The target was a MmcQ/YjbR family DNA-binding protein from Rhodobacterales.

Target sequence: MGNTANNNGVRYVHGATIAHFLTLPRLEIKSAPRKPTSMSRDFVNQICATFPNAEVNDPWGGGHDAWKIGEKMFACIGSVGNGVSVKCADVETAQMLIECGQAVRAPYFHKSWIRIPFETLDDDFLKQRLEISYSLVRAGLTKKLQATLGVWP

Starting minibinder sequence: NIVELDVNEVEMDDGPEKLEAIYSKIRKLGKKVEKEGKKKPAKETLIIYMEPEYVEEGPEEFGRAKLENVEVEATPIGPDTLKIDLTYKKQ

Structure prediction before any mutation:
Amino acid sequence: MGNTANNNGVRYVHGATIAHFLTLPRLEIKSAPRKPTSMSRDFVNQICATFPNAEVNDPWGGGHDAWKIGEKMFACIGSVGNGVSVKCADVETAQMLIECGQAVRAPYFHKSWIRIPFETLDDDFLKQRLEISYSLVRAGLTKKLQATLGVWP
Amino acid sequence: NIVELDVNEVEMDDGPEKLEAIYSKIRKLGKKVEKEGKKKPAKETLIIYMEPEYVEEGPEEFGRAKLENVEVEATPIGPDTLKIDLTYKKQ
């Protein structure tokens, strides 16, 4: 199975010098404490609260965080609180993210939605997908409604 | 005290319409259980028919969260069926 070792765009001393990197002094590896998933829930809620006119509710009082813009949901944290469901631009994008292991299918949602498990602990990915989902749902509101909202982006 | 919901009949646009239909029903029945439970033991059962791919995710999505004095439990009871029990539980 192929490996995408250099997909981050960092200048890497490719191939020819890899053996010399293996002879460098080994840095001490320290295990960072893993963040509890409750911190990822708080992070998602903090990010969503910054979006213009975003509102959150708990639709039936069971511990959900359902984030909405213009009465349309753009993010949802379920009662267990171990992941967030968000909208992608299309089904193909959602499928790609699921196939690459960054997300799972969001149950009960249209198949253009994904659920991001908090155990991945990838705050940059979470923020990116939350911003995209908010933008997509906001753009789908009527132009009249959008004109009443704060500036975005 | 059994209410049925067939989410296969809920029109799906491009969002969480099936989920929202379920939330609405749970909230309505939970309010009923809380009101009745103040006077006597109260329970409502919601039977939800859905596509099989949704059934096993029900417990995670709806959990065993406690509403104000109402315990909610979600249980798969068949390949296309999720049961949600709402029981009054004084706090």
């Amino acid at each position: 199975m192929g490996n995408t070792a250099n997909n981050n765009g960092v200048r890497y001393v490719h191939g020819a010098t890899i053996a010399h990197f293996l002879t460098l002094p080994r840095l001490e590896i320290k295990s960072a404490p893993r963040k509890p998933t409750s911190m990822s829930r708080d992070f998602v809620n903090q990010i969503c609260a910054t979006f213009p006119n975003a509102e959150v509710n708990d639709p039936w009082g069971g511990g959900h965080d359902a984030w909405k813009i213009g009465e349309k949901m753009f993010a949802c944290i379920g009662s267990v609180g171990n992941g967030v469901s968000v909208k992608c631009a299309d089904v193909e994008t959602a499928q790609m993210l699921i196939e690459c292991g960054q997300a799972v299918r969001a149950p009960y949602f249209h198949k253009s939605w994904i659920r991001i498990p908090f155990e991945t602990l990838d705050d940059d990915f979470l923020k990116q997908r939350l911003e995209i989902s908010y933008s997509l749902v906001r753009a789908g509101l009527t132009k009249k409604l959008q004109a009443t909202l704060g500036v975005w982006p | 005290n059994i209410v049925e919901l067939d989410v296969n009949e809920v029109e799906m646009d491009d969002g969480p319409e099936k989920l929202e239909a379920i939330y609405s029903k749970i909230r309505k029945l939970g309010k009923k259980v809380e009101k009745e439970g103040k006077k006597k033991p109260a329970k409502e059962t919601l039977i939800i028919y859905m596509e099989p791919e949704y059934v096993e995710e029900g417990p995670e999505e709806f959990g065993r969260a406690k509403l104000e004095n109402v315990e909610v439990e979600a249980t798969p009871i068949g390949p296309d069926t999720l049961k949600i029990d709402l029981t009054y539980k004084k706090q």

All structures and changes in binding were computed, not measured.

## Trial 1: G58S/V72S

G58S/V72S left predicted binding essentially unchanged, and the starting design remained the reference. In binder helix 2, Ser58 kept glycine's backbone hydrogen bond to target Tyr108 and added another. Binder Lys18 gained packing on that ring while Ile22 and Met50 lost it, possibly an even trade. Position 72, in strand 3, made no lasting contact in either form.

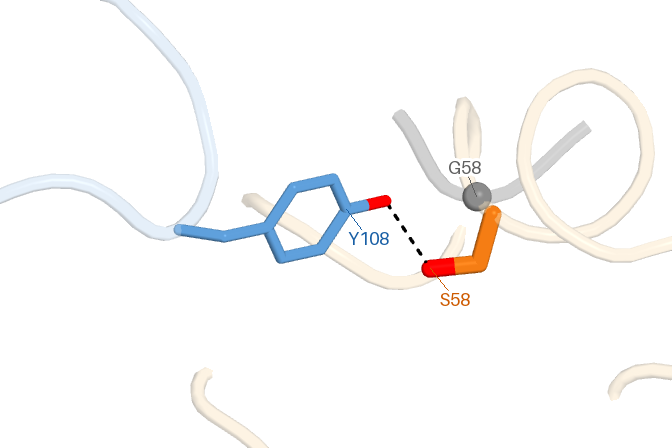
G58S with target Tyr108, showing the old side chain in gray, the new in orange and the target in blue. The close-ups each come from a single predicted structure, whose polar contacts are dashed; the discussion ignores those that don't recur across predictions.

## Trial 2: R64K/K66R

Predicted affinity rose with R64K/K66R, which became the reference. In this binder loop, Arg66 formed a backbone-to-backbone hydrogen bond with target Gly61, which lysine had only grazed. Lys64 brushed target loops that arginine had not engaged, and binder Glu57 gained a salt bridge to target Arg115. Neither substitution was tested alone.

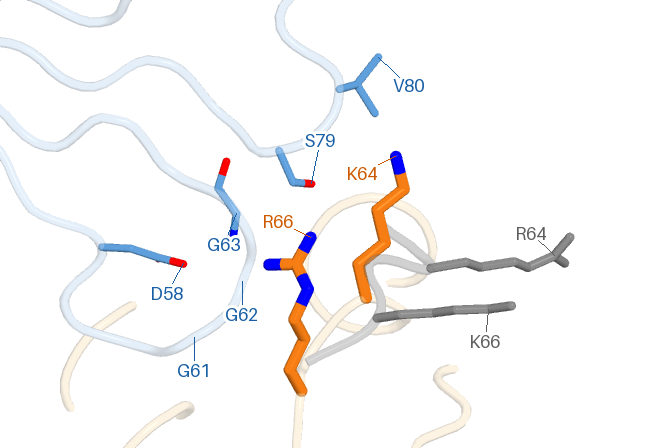
R64K/K66R with target Gly61, Gly62, Ser79 and Val80.

## Trial 3: M12E

With M12E, predicted binding was about the same, and the reference was retained. The loop methionine had rested against target Phe109 and His110, whereas glutamate reached only His110. New hydrogen bonds from binder Asp14 to target His110 and Ser112 may have compensated.

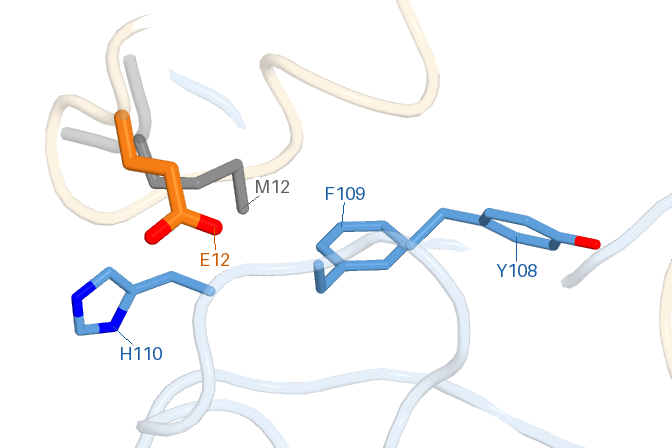
M12E with target Tyr108, Phe109 and His110.

## Trial 4: E60M/E61D

Predicted affinity fell sharply with E60M/E61D. In helix 2, Glu60 had lain against target Val80, while Glu61 had hydrogen-bonded to target His64 and contacted Tyr108. The variant could not be placed reliably, so lost charge at 60 and shorter reach at 61 were only possible causes.

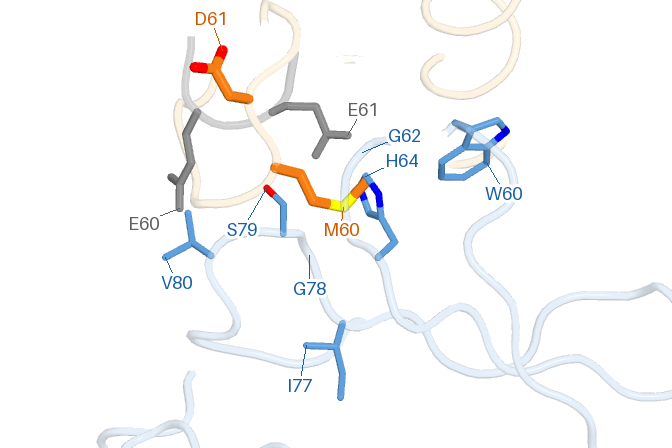
E60M/E61D laid onto the reference pose, with target Trp60, His64 and Val80.

## Trial 5: P16L/K18L

P16L/K18L was predicted to bind worse. Loop residue Leu16 kept proline's contacts with target Met73 and Phe109 but lost Trp60, and the binder shifted. In helix 1, Leu18 met target Tyr108 as lysine had. Proline's rigid ring may have shaped the loop to fit this hydrophobic patch.

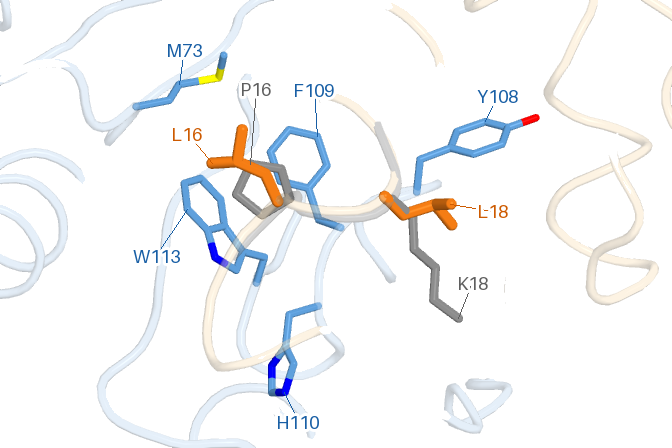
P16L/K18L with target Met73, Tyr108 and Phe109, the old binder laid onto the new pose.

## Trial 6: D13S/P16V

D13S/P16V reduced predicted binding. Valine, like leucine, kept target Met73 and Phe109 but missed Trp60. In the same loop, Ser13 gave up aspartate's faint contacts with target Lys72 and His110, and binder Asp14 lost its salt bridge to target Lys87. Either substitution could have contributed.

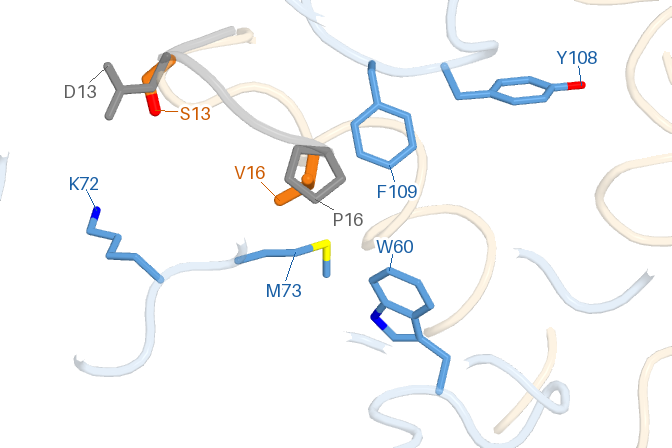
D13S/P16V with target Trp60, Lys72, Met73 and Phe109.

## Trial 7: Y23S

Predicted affinity held roughly steady with Y23S, which was not carried forward. Serine lost the helix 1 tyrosine's packing against target Trp60 and His64, and binder Leu19 and Glu20 also left Trp60. New backbone hydrogen bonds from binder Glu61 and Phe62 to target Ser79 may have offset these losses.

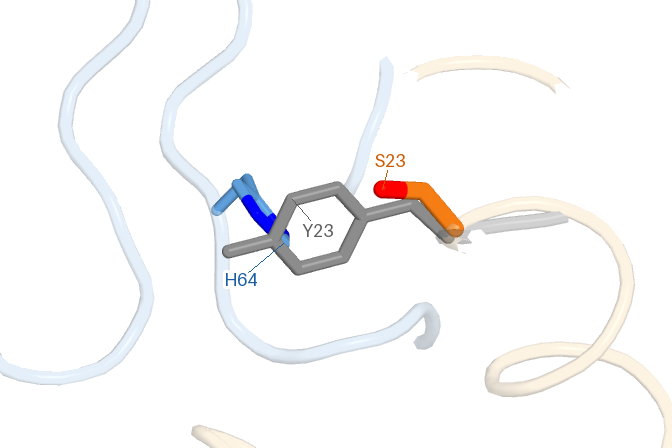
Y23S with target His64, the old binder laid onto the new pose.

## Trial 8: P16E

P16E alone decreased predicted affinity. Glutamate retained target Met73 and Phe109 but lost Trp60, although binder Glu20 gained a hydrogen bond to that residue. All three replacements of Pro16 thus lost the same contact, suggesting that proline's compact, constrained shape suited the site.

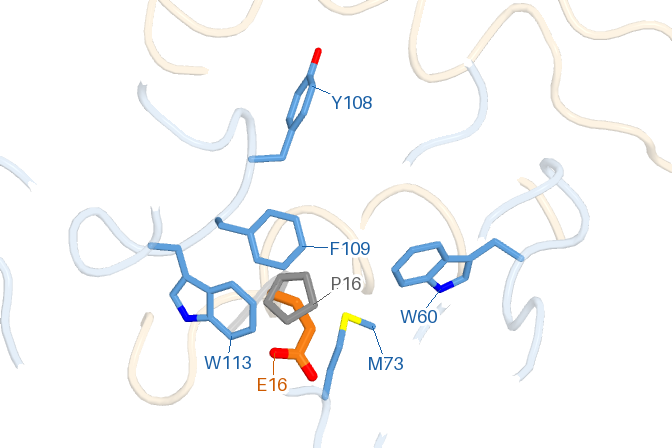
P16E with target Trp60, Met73 and Phe109.

## Trial 9: E51R/Y54M

Predicted binding was reduced by E51R/Y54M. Loop residue Glu51 had skimmed target Arg105, and arginine put a like charge beside it. In helix 2, Met54 kept target Pro107 and Tyr108 but lost tyrosine's hydrogen bond and packing with Arg105. Binder Glu53 also lost its salt bridge there, making disruption around Arg105 a plausible cause.

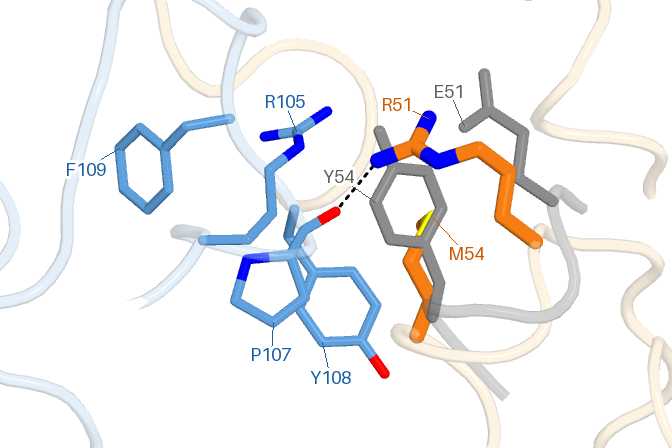
E51R/Y54M with target Arg105, Pro107 and Tyr108.

## Trial 10: E57I

E57I was predicted to bind far worse. Glu57, in helix 2, had packed against target Pro107 and formed a salt bridge with Arg115, which isoleucine cannot do. No dependable bound arrangement emerged, so the importance of that charge pair remained an inference.

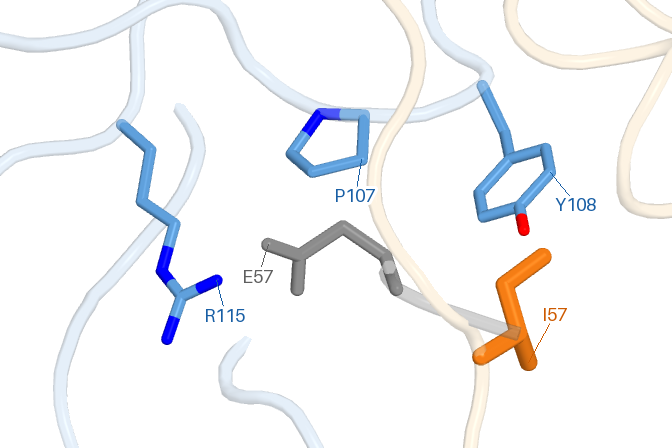
E57I laid onto the reference pose, with target Pro107, Tyr108 and Arg115.

## Trial 11: R27Y/G58L

With R27Y/G58L, predicted affinity fell. Tyr27, in helix 1, contacted target Trp60 as arginine had, and Leu58 packed against target Tyr108, which glycine had only brushed. The binder shifted, however, and its Glu57 lost target Pro107 and Arg115. The added bulk may have displaced helix 2.

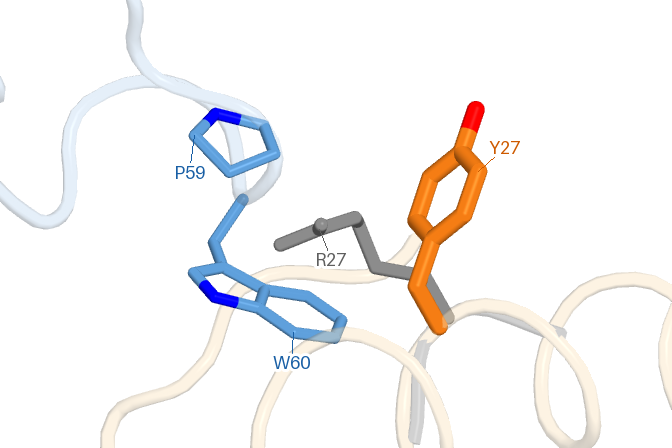
R27Y with target Pro59 and Trp60, the old binder laid onto the new pose.

## Trial 12: L19Y/Y23F

L19Y/Y23F lowered predicted affinity. In helix 1, Tyr19 kept leucine's contacts with target Trp60 and Tyr108 and added Cys76 and Phe109, while Phe23 packed as tyrosine had. Hydrogen bonds from binder Glu61 to target His64 and binder Arg66 to target Gly61 disappeared, perhaps outweighing the broader packing.

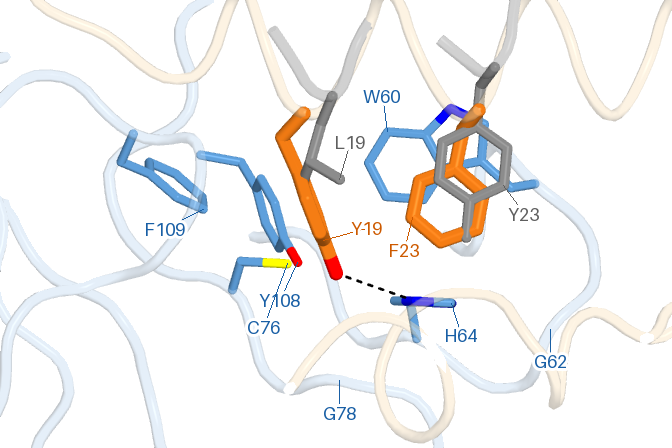
L19Y/Y23F with target Trp60, His64, Cys76, Tyr108 and Phe109.

## Trial 13: E60D/E61G

E60D/E61G greatly reduced predicted binding. The variant had no trustworthy placement to compare with the glutamates' contacts at target Val80, His64 and Tyr108. Together with trial 4, this suggested that at least one of these positions needed a long acidic side chain.

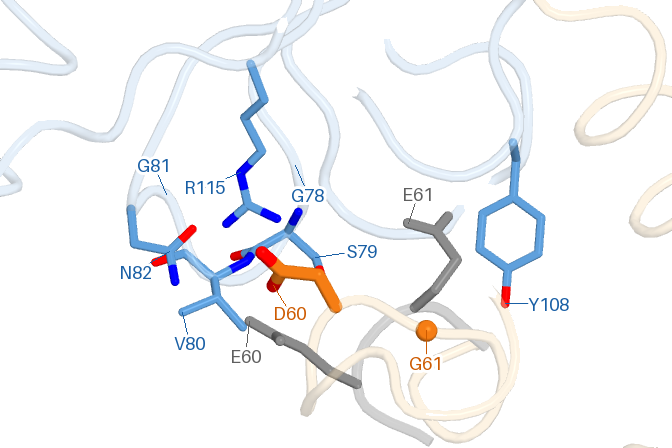
E60D/E61G laid onto the reference pose, with target Ser79, Val80, Tyr108 and Arg115.

## Trial 14: Y23V/K64Y

Y23V/K64Y was predicted to bind worse. Val23 kept target Trp60 but lost His64, and Tyr64, like lysine, made only glancing contacts. Binder Glu61 replaced Glu57 as the partner of target Arg115 and lost its hydrogen bond to target His64, possibly a poorer polar arrangement.

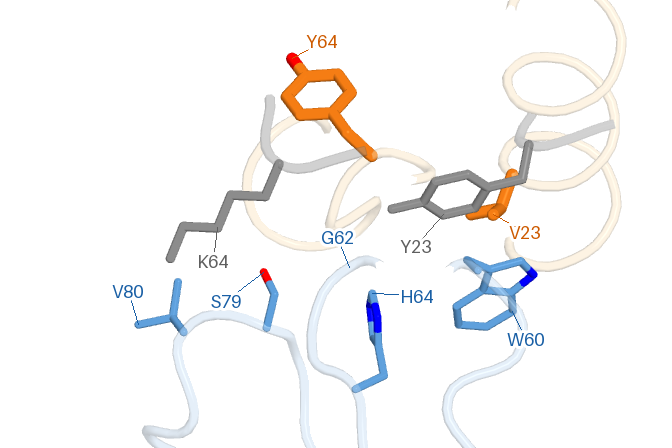
Y23V/K64Y with target Trp60, Gly62 and His64.

## Trial 15: M12T/E20W

Predicted affinity decreased with M12T/E20W. Thr12 lost target Phe109 but stayed against His110 and gained a backbone hydrogen bond to it. In helix 1, Trp20 found no partner beyond target Trp60, which glutamate had already contacted. Binder Glu61 left target Tyr108, but the contacts gave no clear explanation.

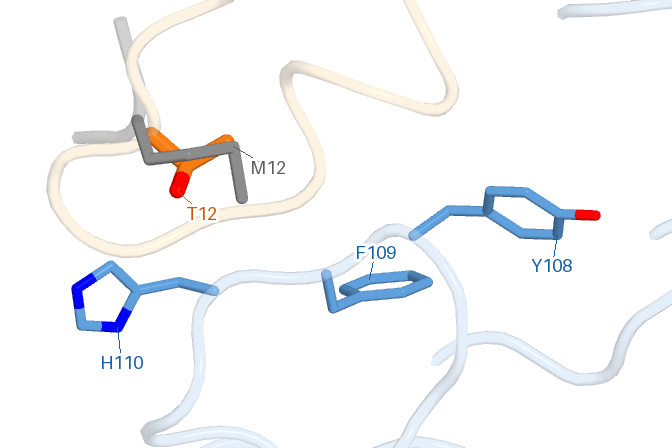
M12T with target Tyr108, Phe109 and His110.

## Trial 16: R27Q/Y54F

R27Q/Y54F improved predicted binding and became the reference. Phe54 lost tyrosine's hydrogen bond to target Arg105 but still packed against Arg105, Pro107 and Tyr108, suggesting that the ring mattered more than the hydroxyl. Gln27 touched target Trp60 more lightly than arginine had. Binder Asp13 gained a salt bridge to target Lys72, and binder Asp14 hydrogen-bonded to target His110 and Ser112. The gain could not be assigned to either substitution.

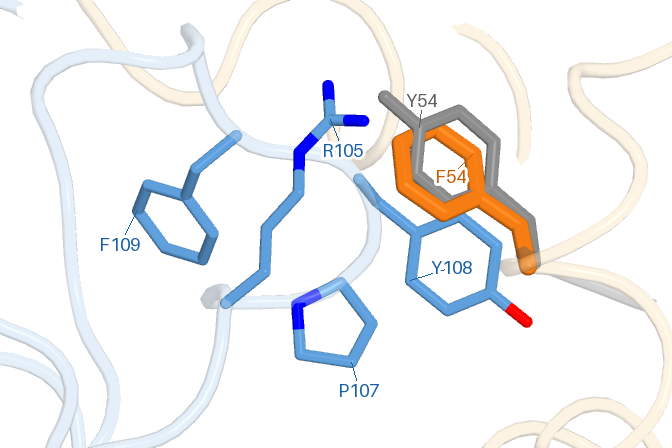
Y54F with target Arg105, Pro107 and Tyr108.

## Trial 17: M12E

On the new reference, M12E increased predicted affinity and was kept. Glu12 preserved methionine's packing against target His110 and added a hydrogen bond to its backbone, although binder Asp14 lost its bonds to target Lys87 and Ser112. Methionine had already left target Phe109 in trial 16, so replacing it may have cost less than in trial 3.

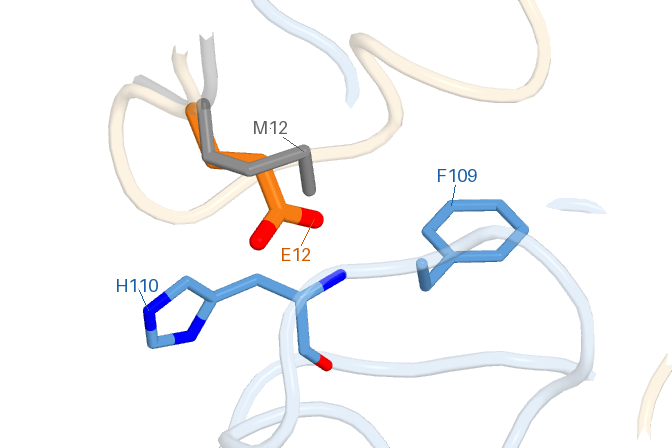
M12E with target Phe109 and His110.

## Final design and target preferences

The best design carried M12E/R27Q/Y54F/R64K/K66R and was predicted to bind far better than the start, with a confidently modelled interface.

Final sequence: NIVELDVNEVEEDDGPEKLEAIYSKIQKLGKKVEKEGKKKPAKETLIIYMEPEFVEEGPEEFGKARLENVEVEATPIGPDTLKIDLTYKKQ

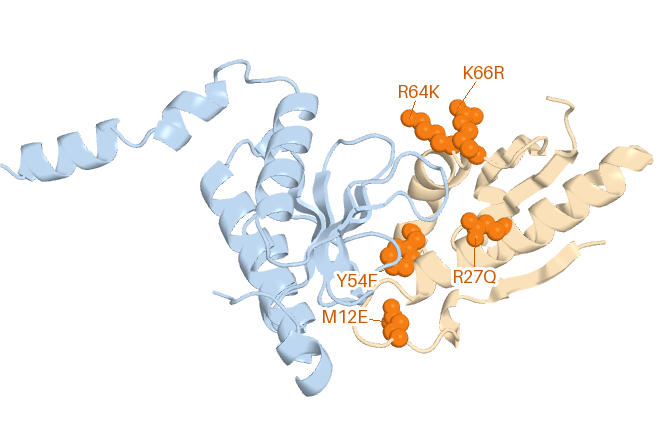
The final complex, with the target in pale blue, the binder in pale orange and side chains differing from the start as orange spheres.

The predictions favored hydrophobic packing around target Trp60, Met73, Tyr108 and Phe109, supplied by binder Pro16, Leu19, Ile22, Met50, Phe62 and an aromatic ring at 54. Acidic binder residues surrounded this core: Asp13 met target Lys72, Glu51 and Glu53 met target Arg105, and Glu12 and Asp14 met target His110. Helix 2 appeared the most sensitive, favoring glutamate at 57 for target Arg115, the Glu60/Glu61 pair for target Val80 and His64, and a small residue at 58.

The predictions disfavored replacing binder Pro16 or Glu57 and altering the Glu60/Glu61 pair. Paired substitutions also argued, less directly, against positive charge beside target Arg105 and extra bulk at binder positions 19 and 58, where added packing came with lost polar contacts.